Walk-through of a nanobody against an NADH-rubredoxin oxidoreductase C-terminal domain-containing protein

The target is an NADH-rubredoxin oxidoreductase C-terminal domain-containing protein from Caenorhabditis; the sequence shown may be one domain of it.

Target sequence: MLSHAEQVVLLGDYKPERQEKGSWRIVERIVDDEQYVRCVVVEHKVVGAMLIGETDLEETMENLILNKTNIAHVEEVFLDPDVDIDDYFD

Starting nanobody sequence: QVQLVESGGGLVQAGGSLRLSCAASRSSISLIYMGWYRQAPGKQRELVADIFIVGVTLYADSVKGRFTIARDNAKNTAYLQMNSLKPEDTAVYYCNALPMGSTGPPLWGQGTQVTVSS

Co-folded model of the target and the binder:
């Protein structure tokens, strides 16, 4: 799986080991053999992300992490591949 | 129900080498990364090395140039070659791995003692 992936992008606290147990949740996206996205979310904010393959999410995720953007309003859908995530963030 | 089976630790004199192995009990599962942490008595567990499914590697600064991590994806097995060992490398070494699609914490091995005598 992921045989077509070209790179790994690691942002922020992409491993939850620094977070208190029970304080974090995972949101992930898998697109066939092409993409894998895994976000660590704490208190409705992305604190870290792991991006494998051609996701087009690198800048968006970096900005969410750096700006500590609250994603509560879209948390359940923001990694849905049918959702244009840029429509929800300025 | 995937287990990580570790091997390869032991006692070695400073300047020597050891090779650690870590095999997942199921070869059909995709592991996003495999790697090792280590913990010496009275210290926090620290990352030693990771290797991602696409071959990208990360190393702690303290082991760069001395340790090499590799993986065999067909066997879901990682290897840590440890050269030029120093007494400060003495620790319990824990393998870990992250299965694709897992929403929980990574898998951890039981740990393997590495002791480097001067």
């Amino acid at each position: 799986m992921l045989s077509h992936a070209e790179q790994v992008v690691l942002l922020g606290d992409y491993k939850p080991e620094r977070q208190e147990k029970g304080s974090w949740r995972i949101v992930e996206r898998i697109v066939d053999d092409e993409q894998y996205v895994r976000c660590v979310v704490v208190e409705h904010k992305v604190v870290g992300a792991m991006l494998i393959g051609e996701t087009d999410l690198e800048e968006t995720m970096e900005n969410l992490i750096l700006n500590k953007t609250n994603i509560a309003h879209v948390e359940e859908v923001f990694l849905d591949p049918d959702v244009d995530i840029d429509d929800y963030f300025d | 129900q995937v287990q990580l089976v570790e091997s390869g630790g032991g006692l070695v004199q400073a300047g020597g080498s050891l090779r650690l192995s870590c095999a997942a009990s199921r070869s059909s599962i995709s592991l996003i990364y495999m790697g090792w942490y280590r913990q010496a008595p009275g210290k926090q567990r620290e990352l030693v090395a990771d290797i991602f499914i696409v071959g990208v590697t990360l190393y702690a600064d303290s082991v760069k140039g001395r340790f090499t991590i590799a993986r065999d994806n067909a066997k879901n097995t990682a290897y840590l070659q440890m050269n030029s060992l120093k007494p400060e490398d003495t620790a319990v070494y824990y393998c870990n791995a992250l299965p694709m699609g897992s929403t929980g914490p990574p898998l951890w091995g039981q740990g393997t003692q590495v002791t480097v005598s001067s």

Every structure and every outcome below is computed by a prediction model, and none has been checked at the bench.

1. The first mutant carries P105W. Position 105 lies in CDR3 (binder residues are counted straight along the chain, not by an antibody scheme), and in the starting design, the first template, Pro105 rests against the target's Trp24. The change swaps a small, rigid ring for a large aromatic one. Predicted affinity stays about the same, so the template keeps Pro105. Trp105 still covers the target's Trp24 and adds contact with the target's Lys21, but the backbone hydrogen bond from the binder's Ser102 to the target's Arg38 disappears. The gain in surface and the lost bond may roughly cancel.

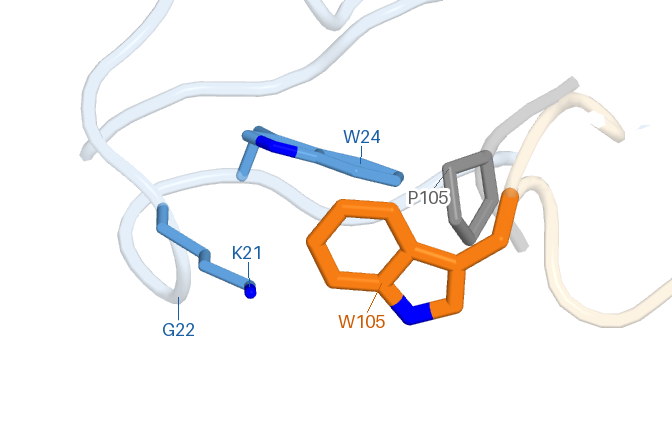
P105W, with the old side chain in gray, the new one in orange, and the target's Lys21, Gly22 and Trp24 in blue. Here and below, any dashes link polar atoms that lie close in one sampled model; the discussion ignores those that don't recur across predictions.

2. The next mutant combines three changes: V54N in CDR2, and P99L and M100L in CDR3. In the template, Val54 sits against the target's Ala5, Pro99 has no steady partner, and Met100 reaches the target's Met1, Leu2, Ile30 and Tyr36. The triple mutant is a better predicted binder, and all three changes are carried forward. Asn54 now touches the target's Ser3 and Ala5, and its side chain hydrogen-bonds to the backbone of Ala5. Leu99 still touches nothing steadily, while Leu100 keeps Ile30 and Tyr36 but gives up Met1 and Leu2. The binder's Ile53 also gains contact with Ser3. A polar side chain that can satisfy exposed target backbone is a plausible source of the gain, though the three changes were never separated.

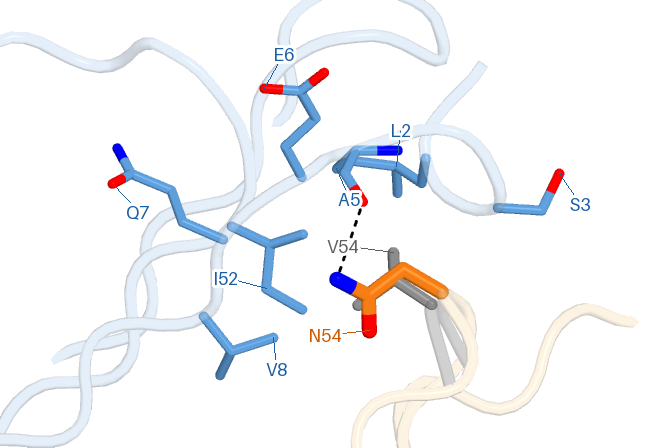
V54N, shown with the target's Leu2, Ser3, Ala5, Glu6, Gln7, Val8 and Ile52.

3. Another triple mutant follows: I53P and L58T in CDR2, with G104K in CDR3. In the template, Ile53 covers the target's Leu2 and Ser3, Leu58 lies on the target's Leu10, and Gly104 makes a backbone hydrogen bond to the target's Arg38. The modelled interaction gets much weaker, and the template is unchanged. Pro53 only grazes the target's Leu2 and Ile52, Thr58 finds no steady partner, and Lys104 just reaches Trp24. Nearby, the binder's Tyr33 leaves the target's Met50, Asn54 leaves Ser3, and Asp50 loses its salt bridge with the target's Lys15. New contacts from the binder's Asn96, Pro106 and Trp108 to the target's Lys15, Pro16 and Glu17 do not make up for this. Losing a charge pair along with apolar contact probably contributes, but no single change can be blamed.

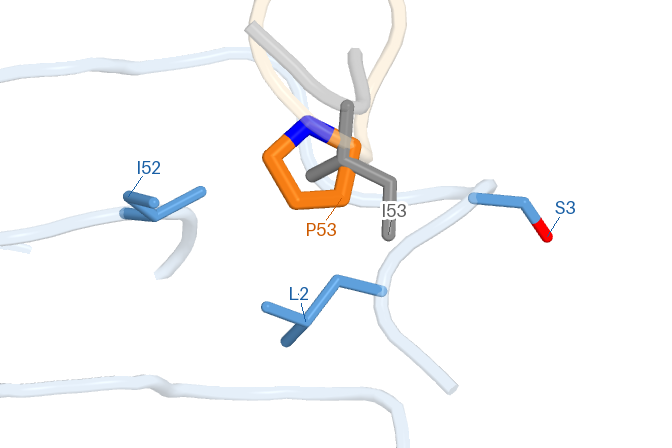
I53P, shown with the target's Leu2, Ser3 and Ile52.

4. This mutant tests position 104 alone, with G104E. Gly104 has no side chain, and its contribution in the template is the backbone hydrogen bond to the target's Arg38. The change brings in a longer, negatively charged residue close to a positive one. It is predicted to bind worse, so glycine stays. Glu104 comes only lightly near the target's Trp24 and Arg38, forms no salt bridge, and the backbone hydrogen bond is gone. The likely reason is bulk: a side chain here seems to disturb a tight stretch of loop without earning a firm contact in return.

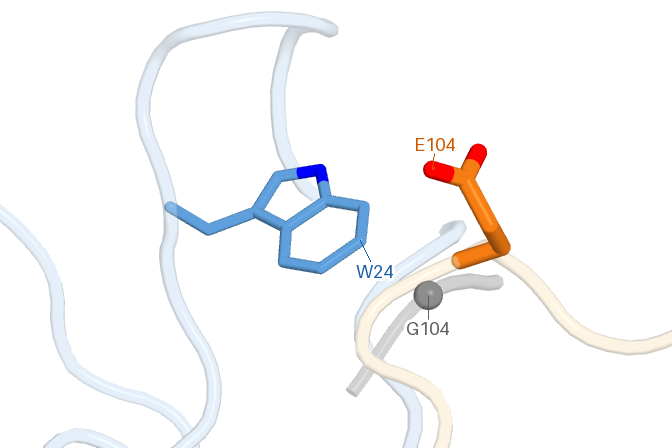
G104E, shown with the target's Trp24.

5. V56T changes a single CDR2 residue. Val56 sits against the target's Val8, and threonine has nearly the same size and shape but carries a hydroxyl group. Here the outcome is a predicted gain, and Thr56 joins the template. The new residue touches the same Val8, and no other contact is seen to change. The contacts therefore do not explain the improvement; they show only that threonine's added polarity is tolerated beside this valine.

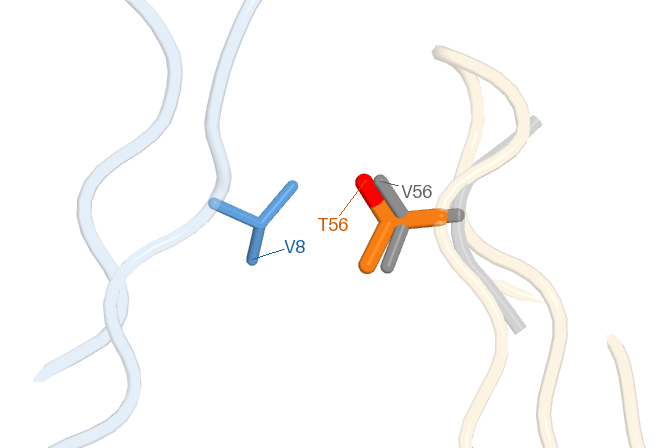
V56T, shown with the target's Val8.

6. P105W returns, now on a template that has Asn54, Thr56, Leu99 and Leu100. In this background Pro105 only skims the target's Trp24, which would seem to leave room for a larger ring. Predicted affinity falls, and proline is kept. Trp105 does lie against the target's Lys21 and Trp24, but the binder's Thr103 loses its contact with the target's Ile26. One reading is that the big ring claims its own surface by shifting its neighbors in the loop.

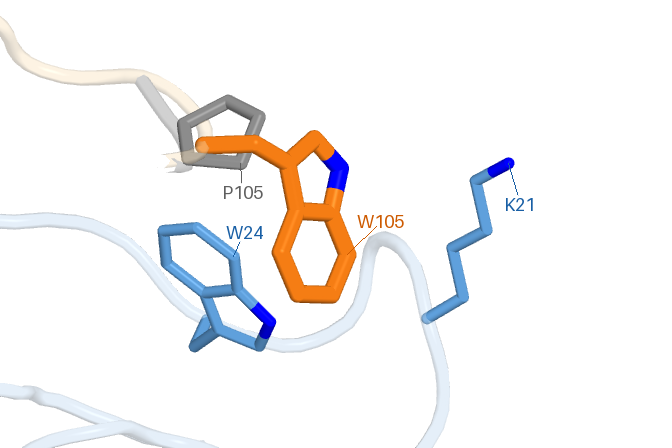
P105W on the updated template, shown with the target's Lys21 and Trp24.

7. Two adjacent CDR3 residues change together in this mutant, G104Q and P105I. Gly104 supplies its backbone hydrogen bond to the target's Arg38, and Pro105 makes slight contact with Trp24. The pair is a far poorer predicted binder, and neither change is kept. Locally the new residues look busy: Gln104 packs against the target's Ile26, its side chain hydrogen-bonds to that residue's backbone, and its own backbone still bonds to Arg38, while Ile105 covers Trp24. Elsewhere, the binder's Gly101 and Ser102 lose their backbone hydrogen bonds to the target's Glu28 and Arg38, and Thr103 leaves Ile26. The added bulk may pull the loop out of register with the target, though which of the two changes matters more is unknown.

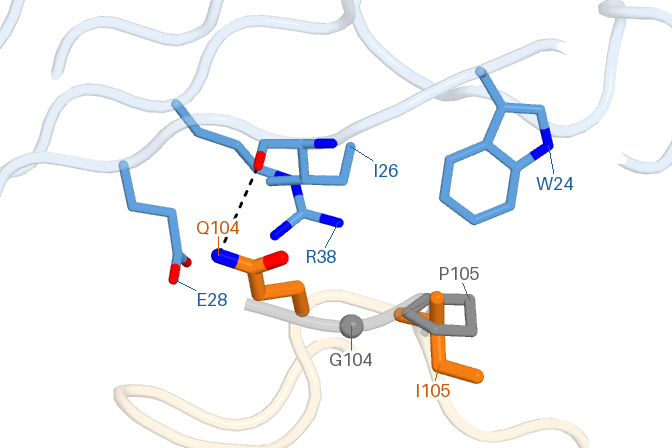
G104Q and P105I, with the old binder laid onto the new pose, shown with the target's Trp24, Ile26, Glu28 and Arg38.

8. The next mutant places asparagine at two CDR3 positions, S102N and G104N. In the template both residues offer backbone hydrogen bonds to the target's Arg38. The model predicts a large loss, and the template stands. It also gives no reliable placement for the mutant on the target, so there are no new contacts to interpret. Both changes enlarge the side chain in a stretch that works through its backbone, which may be the difficulty, but the two effects cannot be told apart.

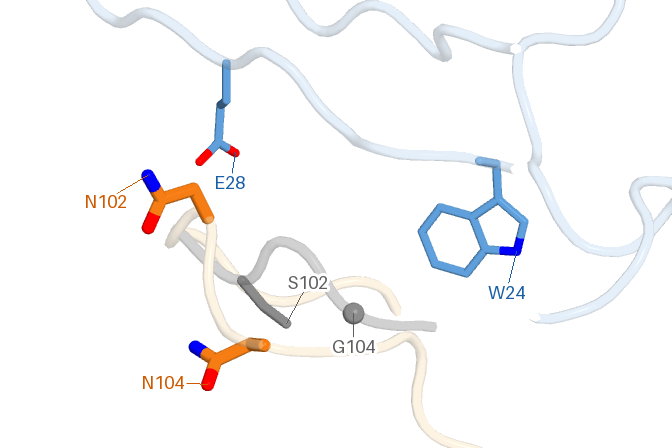
S102N and G104N, with the mutant laid onto the earlier design's pose, shown with the target's Trp24 and Glu28.

9. L58I at the end of CDR2 is paired with P106S in CDR3. Leu58 lies on the target's Leu10, and Pro106 has only a faint contact with the target's Glu17. The double mutant is predicted to bind better, and both changes enter the template. Surprisingly, the visible contacts thin out: Ile58 merely grazes the target's Leu10 and Tyr14, Ser106 has no steady partner, and Gly104 loses its backbone hydrogen bond to Arg38. The contacts do not account for the gain, and it cannot be assigned to either change. It does suggest that the Gly104 bond is not essential by itself.

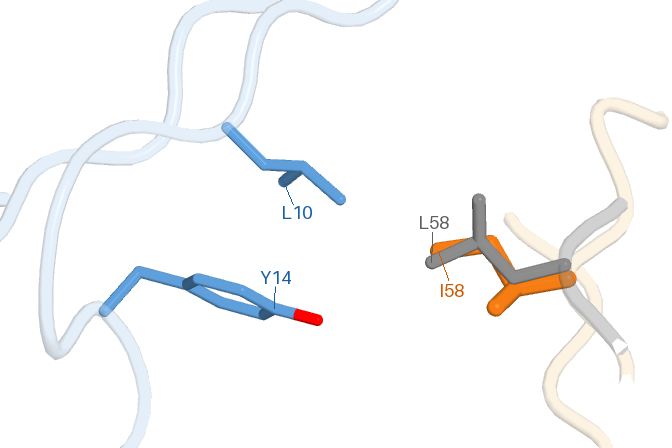
L58I, shown with the target's Leu10 and Tyr14.

10. Three loops change at once here: Y33S in CDR1, N54I in CDR2 and G101H in CDR3. Tyr33 lies over the target's Lys15 and Met50, Asn54 touches Ser3 and Ala5 and hydrogen-bonds to the backbone of Ala5, and Gly101 makes a backbone hydrogen bond to Glu28. The modelled interaction becomes far weaker, and all three changes are dropped. Ser33 hardly meets Lys15. Ile54 turns to the target's Gln7, Val8 and Ile52, and His101 keeps the Glu28 bond while adding contact with Ile30. The binder's Asn96 and Trp108 pick up the target's Lys15 and Glu17, but Tyr37 loses its hydrogen bond to Lys15 and Ile53 leaves Leu2 and Ser3. Serine is too small to replace the broad tyrosine ring, which is probably part of the cost.

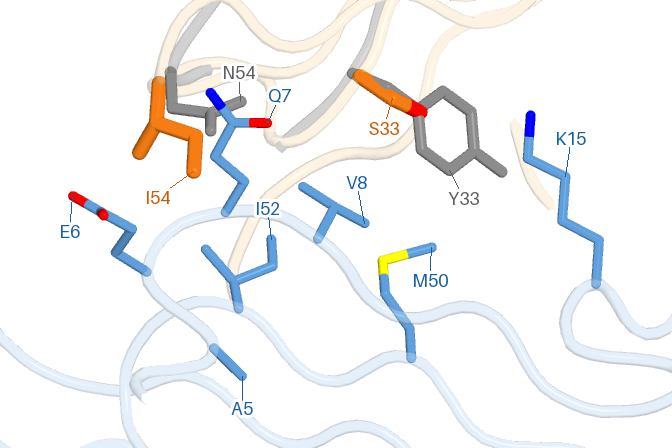
Y33S and N54I, shown with the target's Ala5, Glu6, Gln7, Val8, Lys15, Met50 and Ile52.

11. This mutant joins D50G and T56V in CDR2 to L100E in CDR3. Asp50 forms a salt bridge with the target's Lys15, Thr56 sits on Val8, and Leu100 covers Ile30 and Tyr36. T56V simply restores the starting residue. Predicted affinity drops sharply, and the template remains as it was. The mutant has no dependable pose, so its contacts cannot be read. Glycine cannot pair with Lys15, and a charged glutamate is poorly suited to an apolar patch; either could contribute.

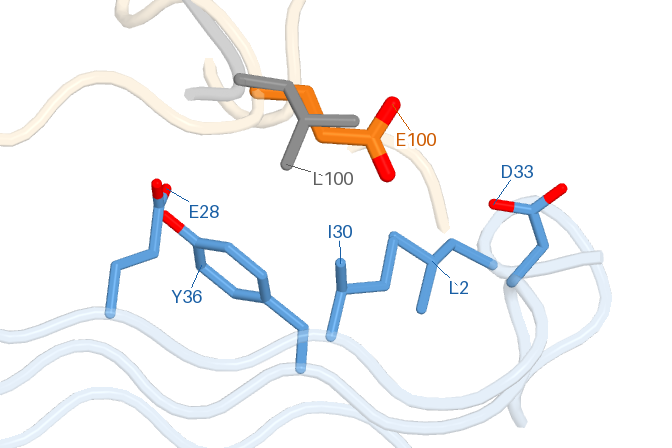
L100E, with the mutant laid onto the earlier design's pose, shown with the target's Leu2, Glu28, Ile30, Asp33 and Tyr36.

12. P105W is tried once more, on the template that now includes Ile58 and Ser106. Pro105 again rests firmly on the target's Trp24. The mutant is a poorer predicted binder, and proline remains. Trp105 keeps the Trp24 contact, and Gly104 regains its backbone hydrogen bond to Arg38, but Gly101 loses its bond to Glu28 and Thr103 its contact with Ile26. As before, the larger ring may crowd the neighboring loop residues.

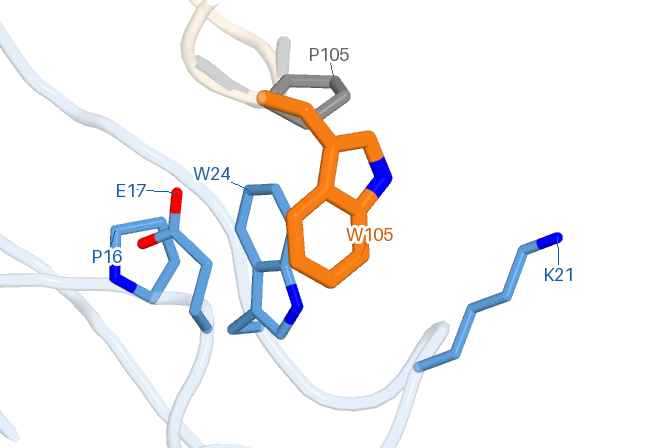
P105W on the later template, shown with the target's Pro16, Glu17, Lys21 and Trp24.

13. I32L in CDR1, D50E in CDR2 and L100N in CDR3 are combined next. Ile32 lies against the target's Tyr36, Asp50 pairs with Lys15, and Leu100 covers Ile30 and Tyr36. The first two changes are conservative in character, while the third replaces an apolar residue with a polar one. The result is a large predicted loss, and nothing is carried forward. No trustworthy pose emerges. Asparagine offers little to the apolar surface that leucine covers, a likely contributor, but the roles of Leu32 and the longer Glu50 remain open.

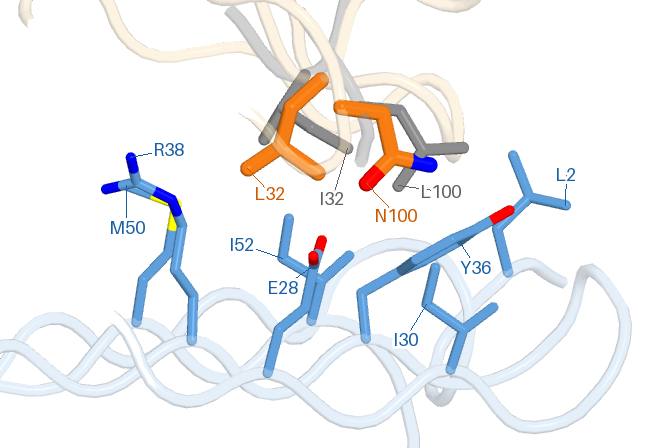
I32L and L100N, shown with the target's Leu2, Glu28, Ile30, Tyr36, Arg38, Met50 and Ile52.

14. Threonine goes in at two positions, I58T in CDR2 and G104T in CDR3. Ile58 makes light contact with the target's Leu10 and Tyr14, and Gly104 lightly meets Trp24 and Arg38. The double mutant is predicted to bind much worse, so the template holds. Thr58 touches nothing steadily, and Thr104 has the same faint contacts as glycine. The binder's Tyr33 and Asn96 gain hydrogen bonds to the target's Lys15, but Tyr33 leaves Met50, Ile53 leaves Ser3, and Asp50 loses its salt bridge with Lys15. The missing charge pair offers a reasonable partial explanation.

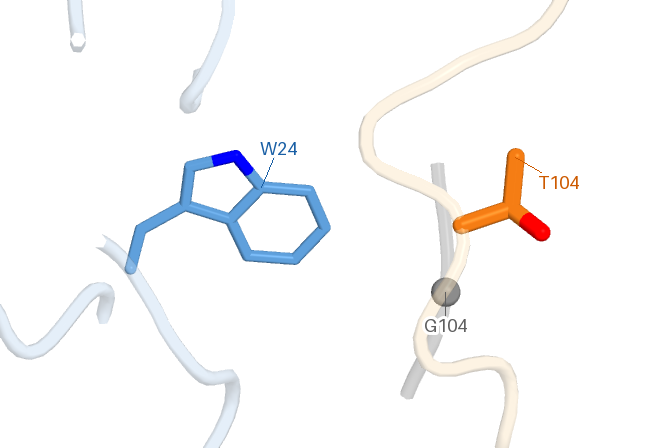
G104T, shown with the target's Trp24.

15. L98E is a single change in CDR3. Leu98 sits against the target's Arg38, so a glutamate could in principle meet that positive charge. Even so, the mutant comes out as a poorer predicted binder, and leucine stays. Glu98 does form the salt bridge with Arg38 while still touching it, and the binder's Leu100 gains the target's Leu2. The contacts alone would suggest an improvement. Perhaps stripping water from the two charges costs more than their pairing returns.

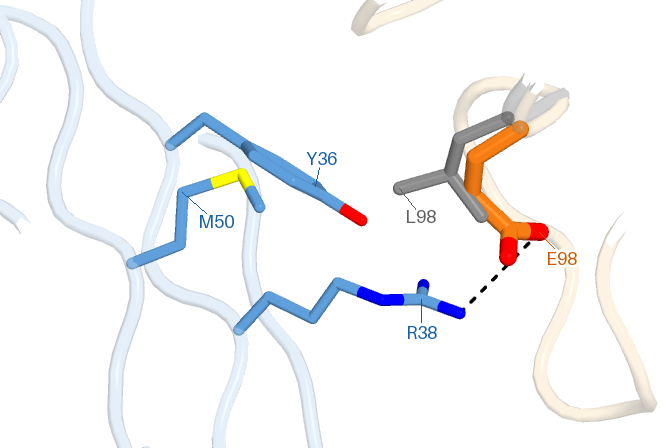
L98E, shown with the target's Tyr36, Arg38 and Met50.

16. I32T in CDR1 comes with I58H in CDR2. Ile32 covers the target's Tyr36, and Ile58 grazes Leu10 and Tyr14. Predicted affinity falls heavily, and both isoleucines are retained. Thr32 still meets Tyr36, while His58 keeps only a faint touch on Leu10. Tyr33 gains a hydrogen bond to the target's Lys15, Ile53 reaches Met1 and Asn54 reaches Ile52, but Tyr33 leaves Met50, Ile53 leaves Ser3, and the salt bridge between Asp50 and Lys15 is lost again. Both new side chains are more polar than isoleucine, which may suit these apolar neighbors less well.

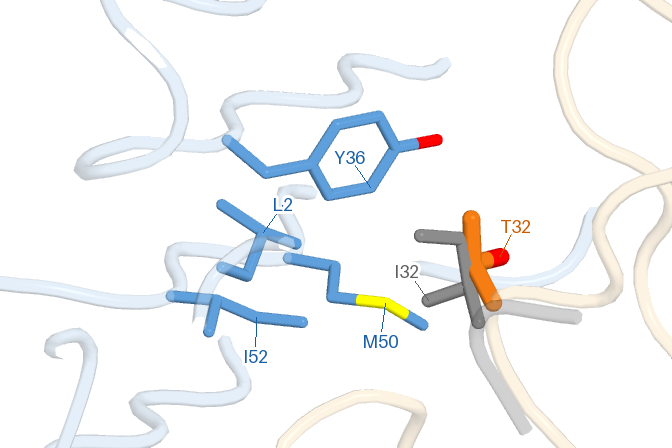
I32T, shown with the target's Leu2, Tyr36, Met50 and Ile52.

17. N54L in CDR2 is joined by P105G in CDR3. Asn54 touches the target's Ser3 and Ala5 and hydrogen-bonds to the backbone of Ala5; Pro105 rests on Trp24. The model predicts a much weaker interaction, and the template is kept. The mutant has no pose worth interpreting. Leucine cannot make asparagine's hydrogen bond, and glycine has no side chain to cover Trp24, so both changes remove something plausible.

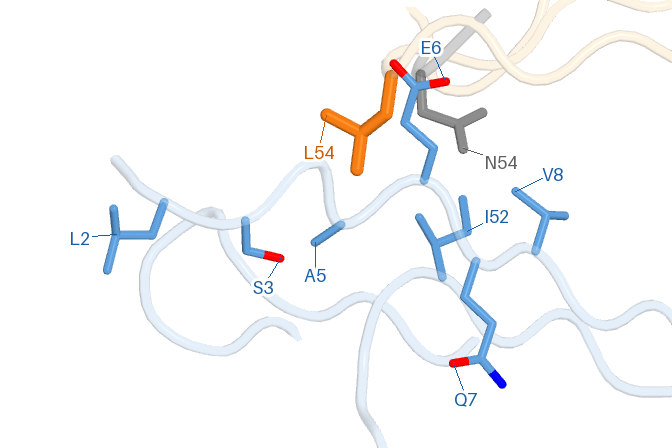
N54L, shown with the target's Leu2, Ser3, Ala5, Glu6, Gln7, Val8 and Ile52.

18. This mutant pairs Y33H in CDR1 with N54E in CDR2. Tyr33 covers the target's Lys15 and Met50, and Asn54 has the Ser3 and Ala5 contacts just described. It is a far poorer predicted binder, and neither change is adopted. Again the model cannot place it with confidence. Histidine has a smaller ring than tyrosine, and glutamate brings a charge where asparagine is neutral; how much each matters is not separable.

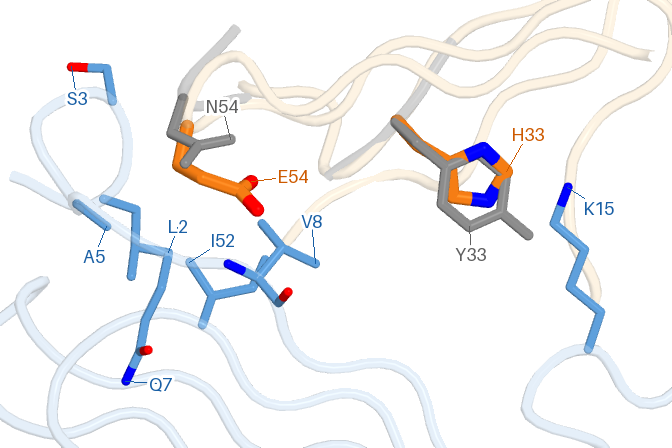
Y33H and N54E, with the mutant laid onto the earlier design's pose, shown with the target's Leu2, Ser3, Ala5, Gln7, Val8, Lys15 and Ile52.

The best design overall is therefore the template formed in paragraph 9. It differs from the start by V54N, V56T, L58I, P99L, M100L and P106S, is predicted to bind far better, and has a confidently modelled interface.

Best design sequence: QVQLVESGGGLVQAGGSLRLSCAASRSSISLIYMGWYRQAPGKQRELVADIFINGTTIYADSVKGRFTIARDNAKNTAYLQMNSLKPEDTAVYYCNALLLGSTGPSLWGQGTQVTVSS

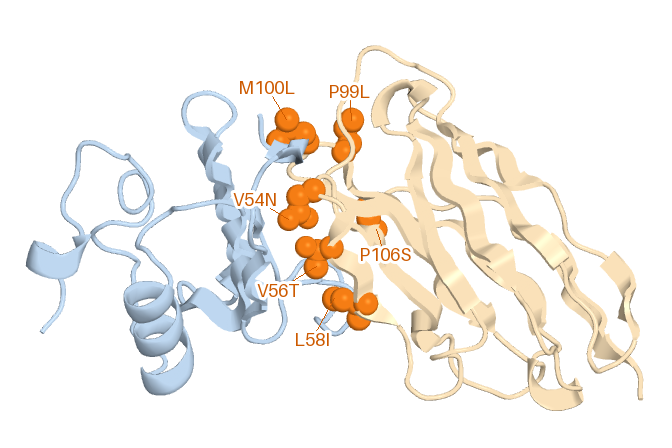
The whole complex, with the target in pale blue, the binder in pale orange, and the side chains that differ from the start as orange spheres.

What this target wants from a binder, as far as these predictions go, is an apolar surface with a few well-placed polar contacts. In CDR1 and CDR2, they favor a full tyrosine at 33 over the target's Lys15 and Met50, and an aspartate at 50 to pair with Lys15. That salt bridge is missing from several of the weakest mutants, although always alongside other changes. Phe52, never varied, covers the target's Val8, Leu10 and Met50, and Ile53 adds apolar contact at Leu2.

At position 54 the predictions favor a small, neutral polar residue that can hydrogen-bond to the backbone of Ala5; isoleucine, leucine and glutamate appear only in mutants that lose heavily, each with company. Threonine at 56 is the clearest gain, since it was tested alone, even though its contacts do not say why. Isoleucine at 58 arrived together with Ser106, so its own value is unsettled.

Apolar side chains look best at 32 and 100, against the target's Tyr36 and Ile30, though the polar replacements there were never isolated. Leucine at 98 is favored over glutamate, a reminder that a new salt bridge does not guarantee a gain.

The CDR3 stretch from 101 to 105 seems to work largely through its backbone and close fit. Glycine at 104 is the safest choice: glutamate alone weakens the prediction, and lysine, glutamine, asparagine and threonine all occur in mutants with large losses. Proline at 105 suits Trp24, while tryptophan is neutral at first and unfavorable on both later templates. The main things to avoid are bulk in this loop, charge or polarity set against the apolar patch, and judging a change only by the contacts it adds.